Target, a BMC domain-containing protein: MTYKGALGLIETIGLSPAAAALDAATKTADVTCIGVEKVIGVGKVVSITINLAGDVSAVQAAVESGVNAANLVGTVVSSRVIPRPHSDVEKLISMFDKSKVEKKDEEKIEESKEKKEVKKSKK

Starting nanobody, numbered sequentially along the chain: QVQLVESGGGMVQPGGSLRLSCAASGFLFGLSGLSWVRRAPGKGPEWVSTIYGYRGPPSYADSVKGRFTISRDNAKNTLYLQMNSLKPEDTALYYCARLYISPSGDLSAHWGQGTQVTVSS

Structure prediction before any mutation:
């Protein structure tokens, strides 16, 4: 199995350490921020998780630098580097749920019904 | 309570243009990855384009490169898809999606309801 890249996750308390982590991470290595998740936990604590993508060595360096920068201004809750065996496109398409597909079957039923109704009108 | 509402679809002749919009709320829009996915009648879903929130160029499916442009307006929390030189095979229901990473490290998405684009003579 060929491993192609990695995801890096850095979770902080509040926006200030998240911004510091993101800035340091993207300046240190060639990574892309896929997104940022804001989570309101128990007791209304707000955590921010930044998500980074790139090759393994770039993500490792970015996460290390981001965590160090974030700890200077606040609290890092967790950090992870996770292998990414599939492209974002492949994963996104696999997630497109089956509820969207149901509507095409209804269109086919209407076409069949229309054809039969024409034949009934003779008598 | 993430909300994504697409608009701007319609009927257009081949060679024409449309701009789709996706109004978003309930998440950090300016830092989120956002995508367009389309589904033609009787077919499975097809990825169209992705734009990420902080760094990195937008990306496109080969079938739309040079004709479609993804963009965002962070002040309005709105994602756009400019579609030029439209072809009948672009006929589909177009969905916007907000990308996020689950705690297990898997890519996940929130989806809108879709807007219909029909390209025919």
């Amino acid at each position: 199995m060929t491993y192609k890249g990695a995801l890096g996750l850095i979770e902080t308390i509040g926006l200030s350490p998240a911004a510091a982590a993101l800035d340091a991470a993207t300046k240190t290595a060639d990574v892309t921020c896929i997104g940022v998740e804001k989570v309101i936990g128990v007791g209304k604590v707000v955590s921010i998780t930044i998500n980074l993508a790139g090759d393994v060595s770039a993500v490792q360096a970015a996460v290390e630098s981001g965590v160090n920068a974030a700890n200077l201004v606040g609290t890092v809750v967790s950090s992870r580097v996770i292998p990414r065996p599939h492209s974002d496109v492949e994963k996104l398409i696999s997630m497109f749920d089956k509820s969207k597909v149901e509507k095409k079957d209804e269109e086919k039923i209407e076409e069949s019904k229309e054809k039969k109704e024409v034949k009934k009108s003779k008598k | 309570q993430v909300q994504l509402v697409e608009s701007g679809g319609g009927m257009v002749q081949p060679g024409g243009s449309l701009r789709l919009s996706c109004a978003a709320s309930g998440f950090l829009f300016g830092l989120s990855g956002l995508s367009w996915v389309r589904r033609a009648p009787g077919k499975g879903p097809e990825w169209v384009s992705t734009i990420y929130g902080y760094r990195g160029p937008p990306s496109y499916a080969d079938s739309v490169k040079g004709r479609f442009t993804i963009s965002r307006d962070n002040a309005k929390n709105t994602l756009y898809l400019q579609m030029n030189s439209l072809k009948p095979e672009d006929t589909a229901l177009y969905y916007c999606a907000r990308l996020y990473i689950s705690p297990s490290g898997d890519l996940s998405a929130h989806w809108g309801q879709g807007t219909q684009v029909t390209v025919s003579s």

Every structure and outcome here was predicted, and none was measured.

## Design 1: L31->T, Y54->R, S102->N

It seemed from the prediction that L31->T, Y54->R and S102->N left affinity lower than that of the starting nanobody. Binder L31, in CDR1, had rested against target V36 and shared a backbone hydrogen bond with it. Binder Y54, in CDR2, had covered target L22, T26 and C33, while S102, in CDR3, had no steady partner. The variant could not be placed reliably. Putting polar groups on a largely nonpolar surface may have hurt, but no single substitution could be blamed. The starting nanobody remained the running best.

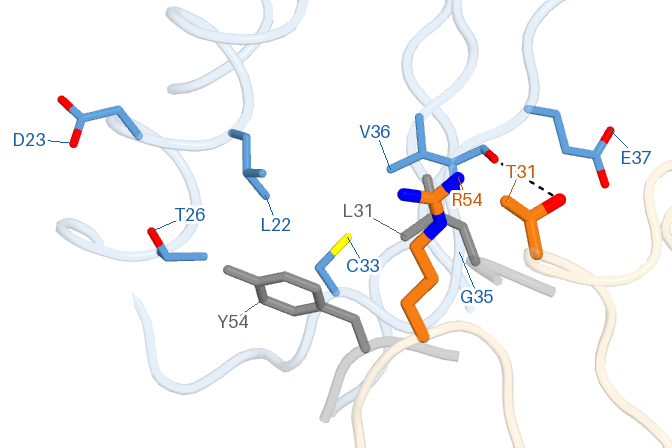
Y54->R and L31->T near target L22, T26, C33 and V36, with old side chains gray, new ones orange and target residues blue. In every panel, a dashed line is a polar contact in that particular model; the text goes by what most predictions agree on, which may be fewer bonds.

## Design 2: G105->D

According to the prediction, G105->D made the binder better at holding the target. This CDR3 glycine had only grazed target L7 and I82. Aspartate lay against target R80 and I82 and formed a salt bridge with R80, so the gain plausibly came from giving that positive charge a negative partner. This design became the running best.

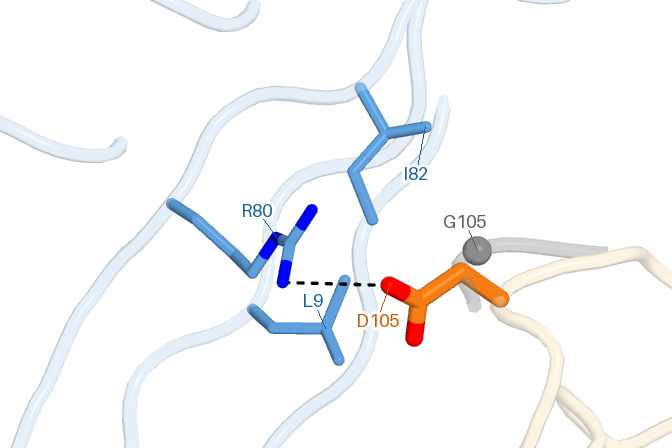
G105->D beside target L9, R80 and I82.

## Design 3: D105->N

For the D105->N variant, the modelled interface bound worse. Asparagine is about the size of aspartate but neutral, so it cannot make the salt bridge to target R80. That suggested the charge itself mattered, although the new complex was too uncertain to inspect. The binder kept D105.

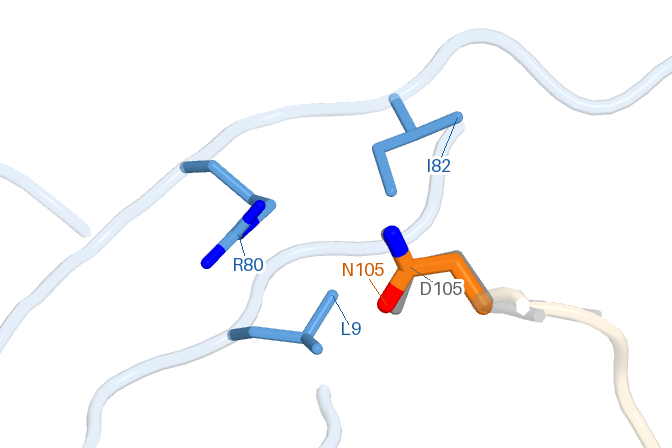
D105->N beside target L9, R80 and I82.

## Design 4: I101->V

Following I101->V, predicted affinity increased relative to the running best. The CDR3 isoleucine had touched L7, L9 and N51 on the target's strands, whereas valine, one carbon smaller, kept steady contact only with N51. A smaller nonpolar side chain may have fitted more easily, but the contacts did not explain the gain. The substitution was carried forward alongside D105.

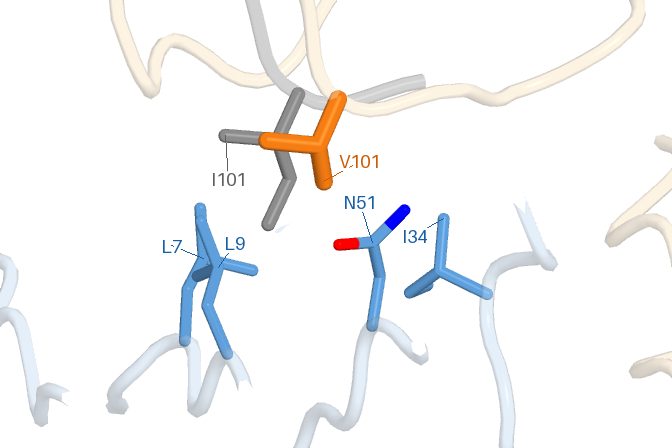
I101->V among target L7, L9, I34 and N51.

## Design 5: R55->W

For R55->W, the model expected binding to fall sharply. Binder R55, in CDR2, had leaned on target K27, bringing two positive charges together. Removing that repulsion might sound helpful, yet the tryptophan variant had no dependable binding position. Perhaps a bulky, rigid ring suited this spot less than a flexible chain, though the contacts left the cause open. Arginine stayed.

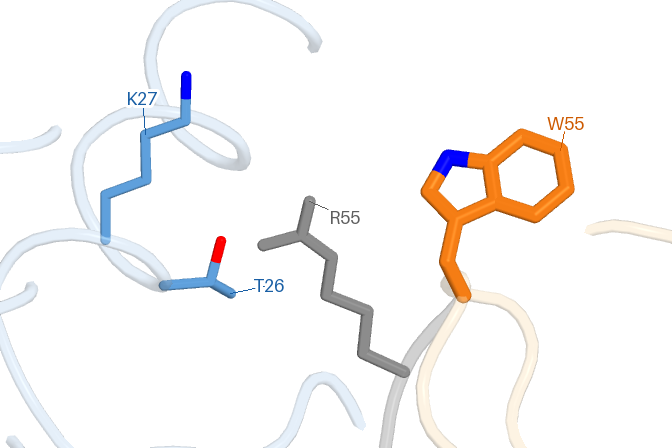
R55->W next to target T26 and K27.

## Design 6: L107->R

The L107->R variant was predicted to be a much weaker binder than the running best. The CDR3 leucine had nestled against D88 and K91 on a target helix, and no reliable arrangement emerged for arginine. In principle it could pair with target D88, but its length and its repulsion from target K91 may have outweighed that. Leucine was retained.

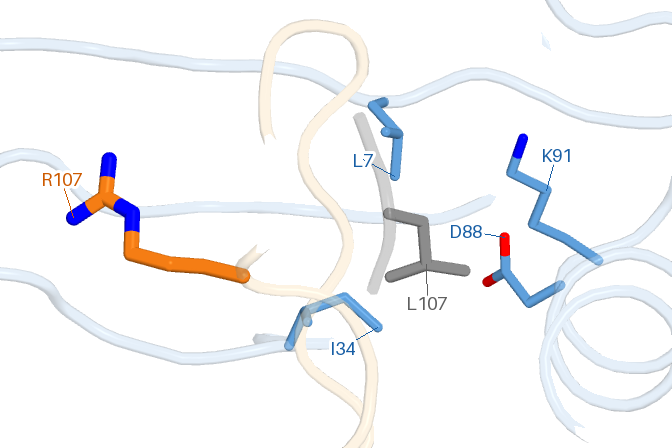
L107->R, laid onto the earlier design's pose, near target D88 and K91.

## Design 7: Y100->I

Y100->I appeared to leave computed affinity far lower. The CDR3 tyrosine had merely brushed target I34 and E37, and the variant's placement was uncertain, so the contacts did not account for so large a loss. One possibility is that the ring supported the shape of its own loop. The substitution was dropped.

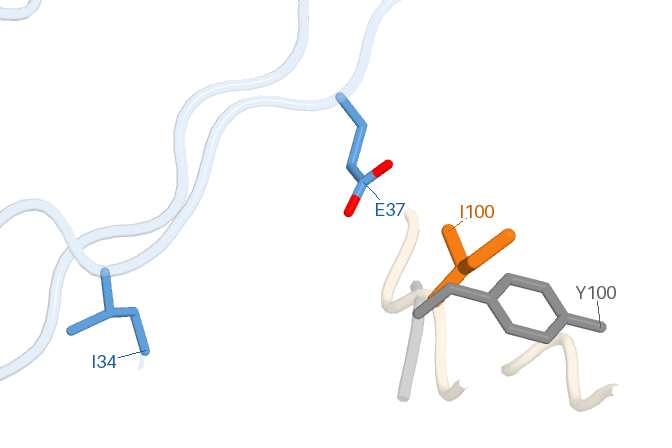
Y100->I near target I34 and E37.

## Design 8: L99->W, D105->I, D106->Q

By the prediction, L99->W, D105->I and D106->Q, all in CDR3, made the binder much worse at holding the target. Binder W99 kept leucine's contact with target L92 and added I34 and D88. Binder I105 touched target L9, R80 and I82 but lacked the salt bridge, and position 106 had no steady partner before or after.

Elsewhere, gains included a backbone hydrogen bond from binder Y54 to target C33, while binder V37 and R55 lost target L92 and K27, respectively. Losing the charge pair was a plausible contributor, given design 3, but the effects could not be separated. None of the substitutions was kept.

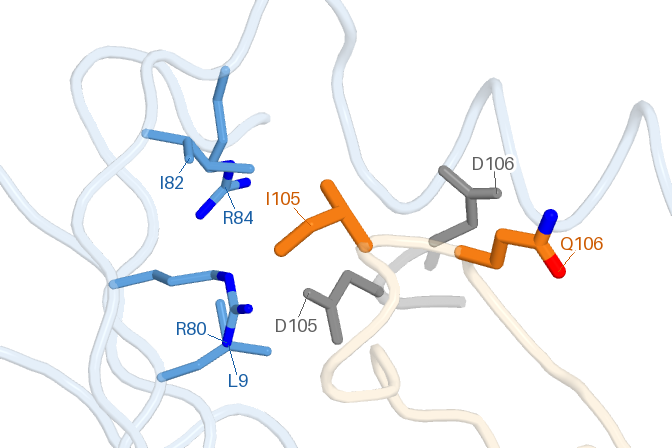
D105->I and D106->Q near target L9, R80, I82 and R84.

## Design 9: S35->K, D105->W, S108->D

With S35->K, D105->W and S108->D, the interface was computed to bind far worse. Binder S35, in CDR1, and S108, in CDR3, had lightly touched target L92 and M95, respectively. The variant gave no trustworthy complex. It introduced charges near the nonpolar face of a target helix and removed the partner of target R80, either of which could have been costly. The running best stood.

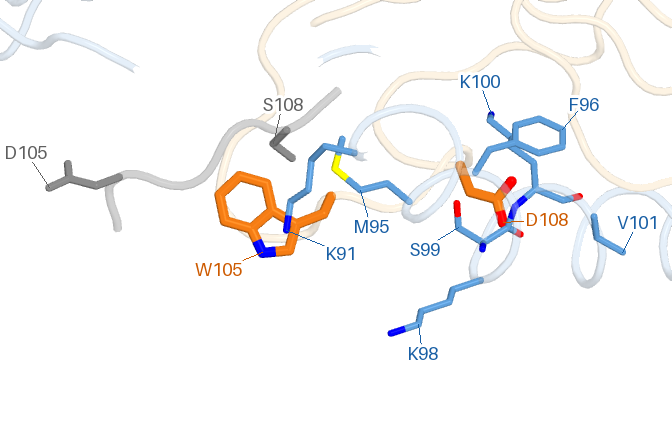
D105->W and S108->D, laid onto the earlier design's pose, with target residues including K91, M95 and F96.

## Design 10: L31->F, G33->A, P57->G

After L31->F, G33->A and P57->G, predicted affinity increased greatly over the running best. In CDR1, L31 had contacted only target V36. Phenylalanine also reached target L22, and its backbone hydrogen-bonded to that of target G35. Binder A33 preserved glycine's backbone hydrogen bond with target I34 and added packing against that residue. Position 57, in CDR2, made no steady contact either way, while binder V101 picked up target L7.

Fuller nonpolar coverage around the backbone hydrogen bonds was a reasonable explanation, though no substitution could take the credit alone. All three entered the running best.

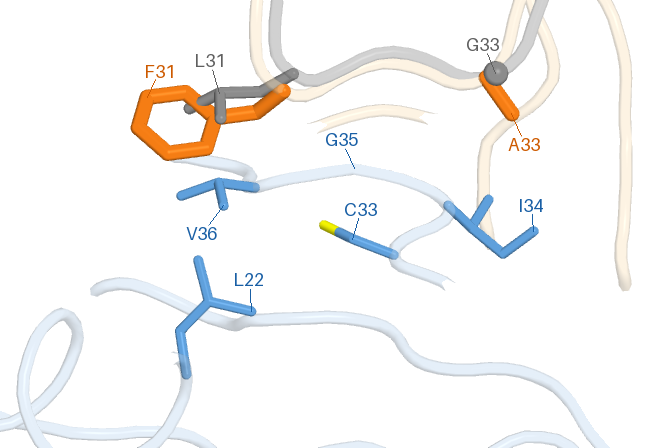
L31->F and G33->A against target L22, I34, G35 and V36.

## Design 11: F31->L, L34->M, D105->G

For F31->L, L34->M and D105->G, binding was expected to fall steeply. Binder L31 held on to target V36 but lost L22 and the hydrogen bond to G35. Binder G105 gave up the salt bridge to target R80 and only skimmed L7 and I82. Neither residue at CDR1 position 34 steadily engaged the target. Undoing two earlier substitutions probably drove the loss, and the design was set aside.

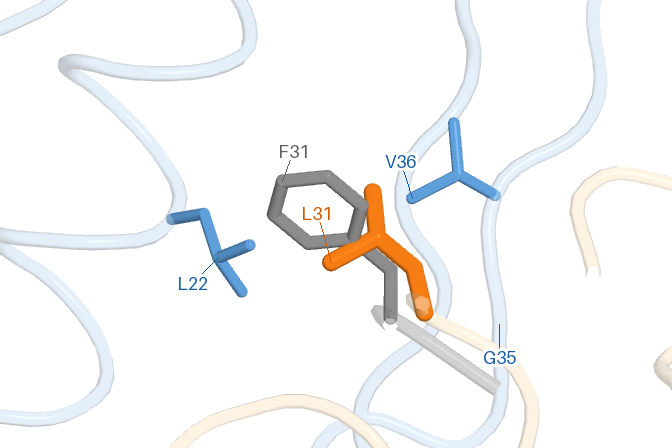
F31->L beside target L22, G35 and V36.

## Design 12: A33->F, R98->H, Y100->W

The variant carrying A33->F, R98->H and Y100->W was modelled as a far weaker binder than the running best. Binder A33 had sat against target I34, R98 in CDR3 had formed a salt bridge with target E37, and Y100 had grazed both. The new contacts could not be established. Phenylalanine may have crowded the backbone pairing, and mostly neutral histidine would be a poor replacement for arginine's charge, but the tryptophan could also have contributed. All three were discarded.

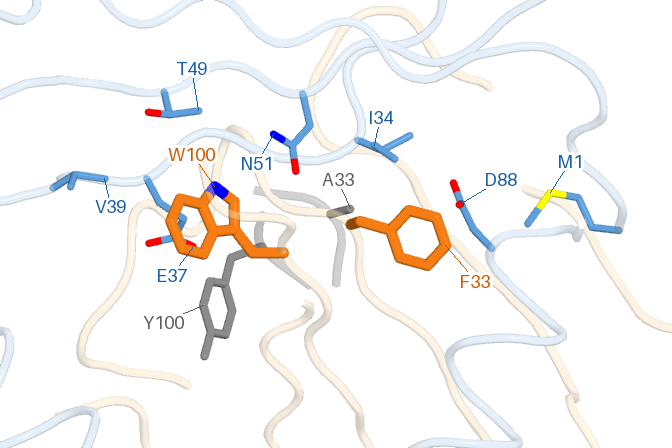
Y100->W and A33->F near target I34, E37, N51 and D88.

## Design 13: L28->Y, G53->N, D106->T

It seemed that L28->Y, G53->N and D106->T left predicted affinity much lower. In CDR1, Y28 touched target V36 as leucine had. In CDR2, N53 lost glycine's backbone hydrogen bond to target C33, and neighbouring Y54 lost its hydrogen bond to target D23. Binder T106 lost a faint contact with target L7, and the whole nanobody shifted. Glycine may have allowed a close approach that asparagine could not, although it was not tested alone. The running best was unchanged.

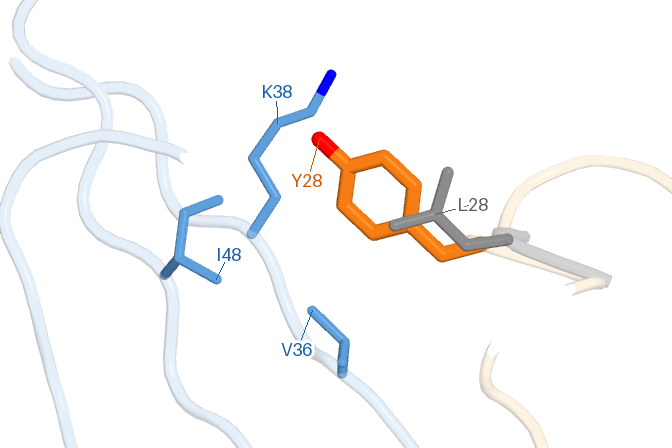
L28->Y near target V36, K38 and I48.

## Design 14: V101->S

According to the prediction, V101->S made the binder far worse at holding the target. In the running best, valine contacted target L7, L9 and N51. Serine offered just a hydrogen bond to N51, and binder D105 slipped off target I82, although binder V37 gained target F96. The hydrogen bond apparently could not repay the lost packing against the two leucines. Valine stayed.

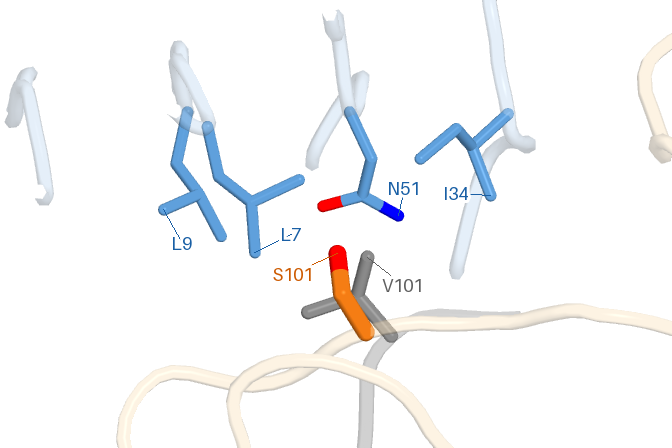
V101->S among target L7, L9, I34 and N51.

## Design 15: V101->Q

For the V101->Q variant, the computed interface bound worse. Glutamine kept contact with target L9 and N51 but lost L7, while binder L107 and A109 gained target L7 and M95, respectively. Its longer chain preserved more packing than serine had, which may explain the milder penalty, but a polar amide probably still suited this patch less than valine. The substitution was not adopted.

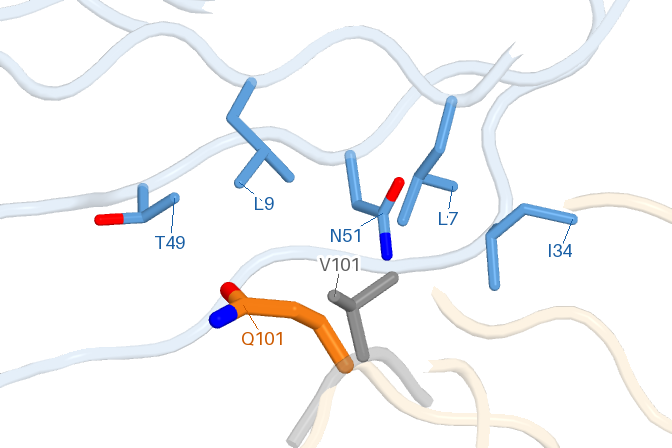
V101->Q among target L7, L9, T49 and N51.

## The overall best

Design 10 was the overall best, with far stronger predicted binding than the start and a confidently modelled interface. It carried L31->F, G33->A, P57->G, I101->V and G105->D.

Its sequence: QVQLVESGGGMVQPGGSLRLSCAASGFLFGFSALSWVRRAPGKGPEWVSTIYGYRGGPSYADSVKGRFTISRDNAKNTLYLQMNSLKPEDTALYYCARLYVSPSDDLSAHWGQGTQVTVSS

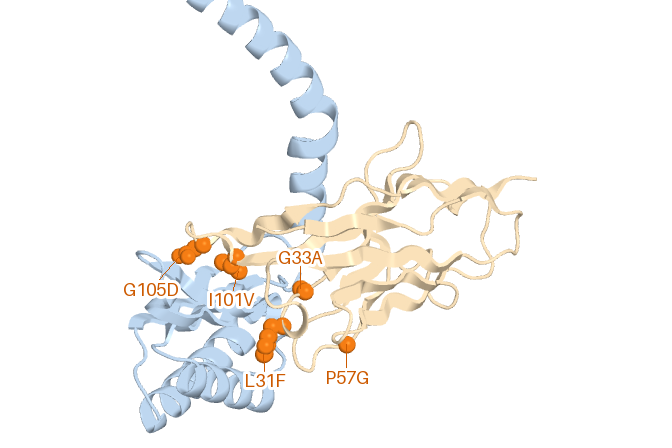
The final complex, with the target pale blue, the binder pale orange and side chains that differ from the start as orange spheres.

## What this target wants

The predictions favored a negative charge at binder position 105, facing target R80, and a compact nonpolar side chain at 101, against target L7, L9 and N51. Single substitutions also supported keeping binder R55, Y100 and L107. With evidence only from combined substitutions, the predictions favored aromatic rings at binder positions 31 and 54, small residues at 33 and 53 for backbone pairing with target I34 and C33, and arginine at 98 opposite target E37.

Binder framework residues V37, R39, P45, W47, Y95 and W111, together with L99 in CDR3, covered the target's helical patch of V89, L92, I93 and F96, although the framework was never varied. The predictions argued against losing the charge at 105, placing polar groups against nonpolar patches and, more tentatively, adding bulk where the two backbones met.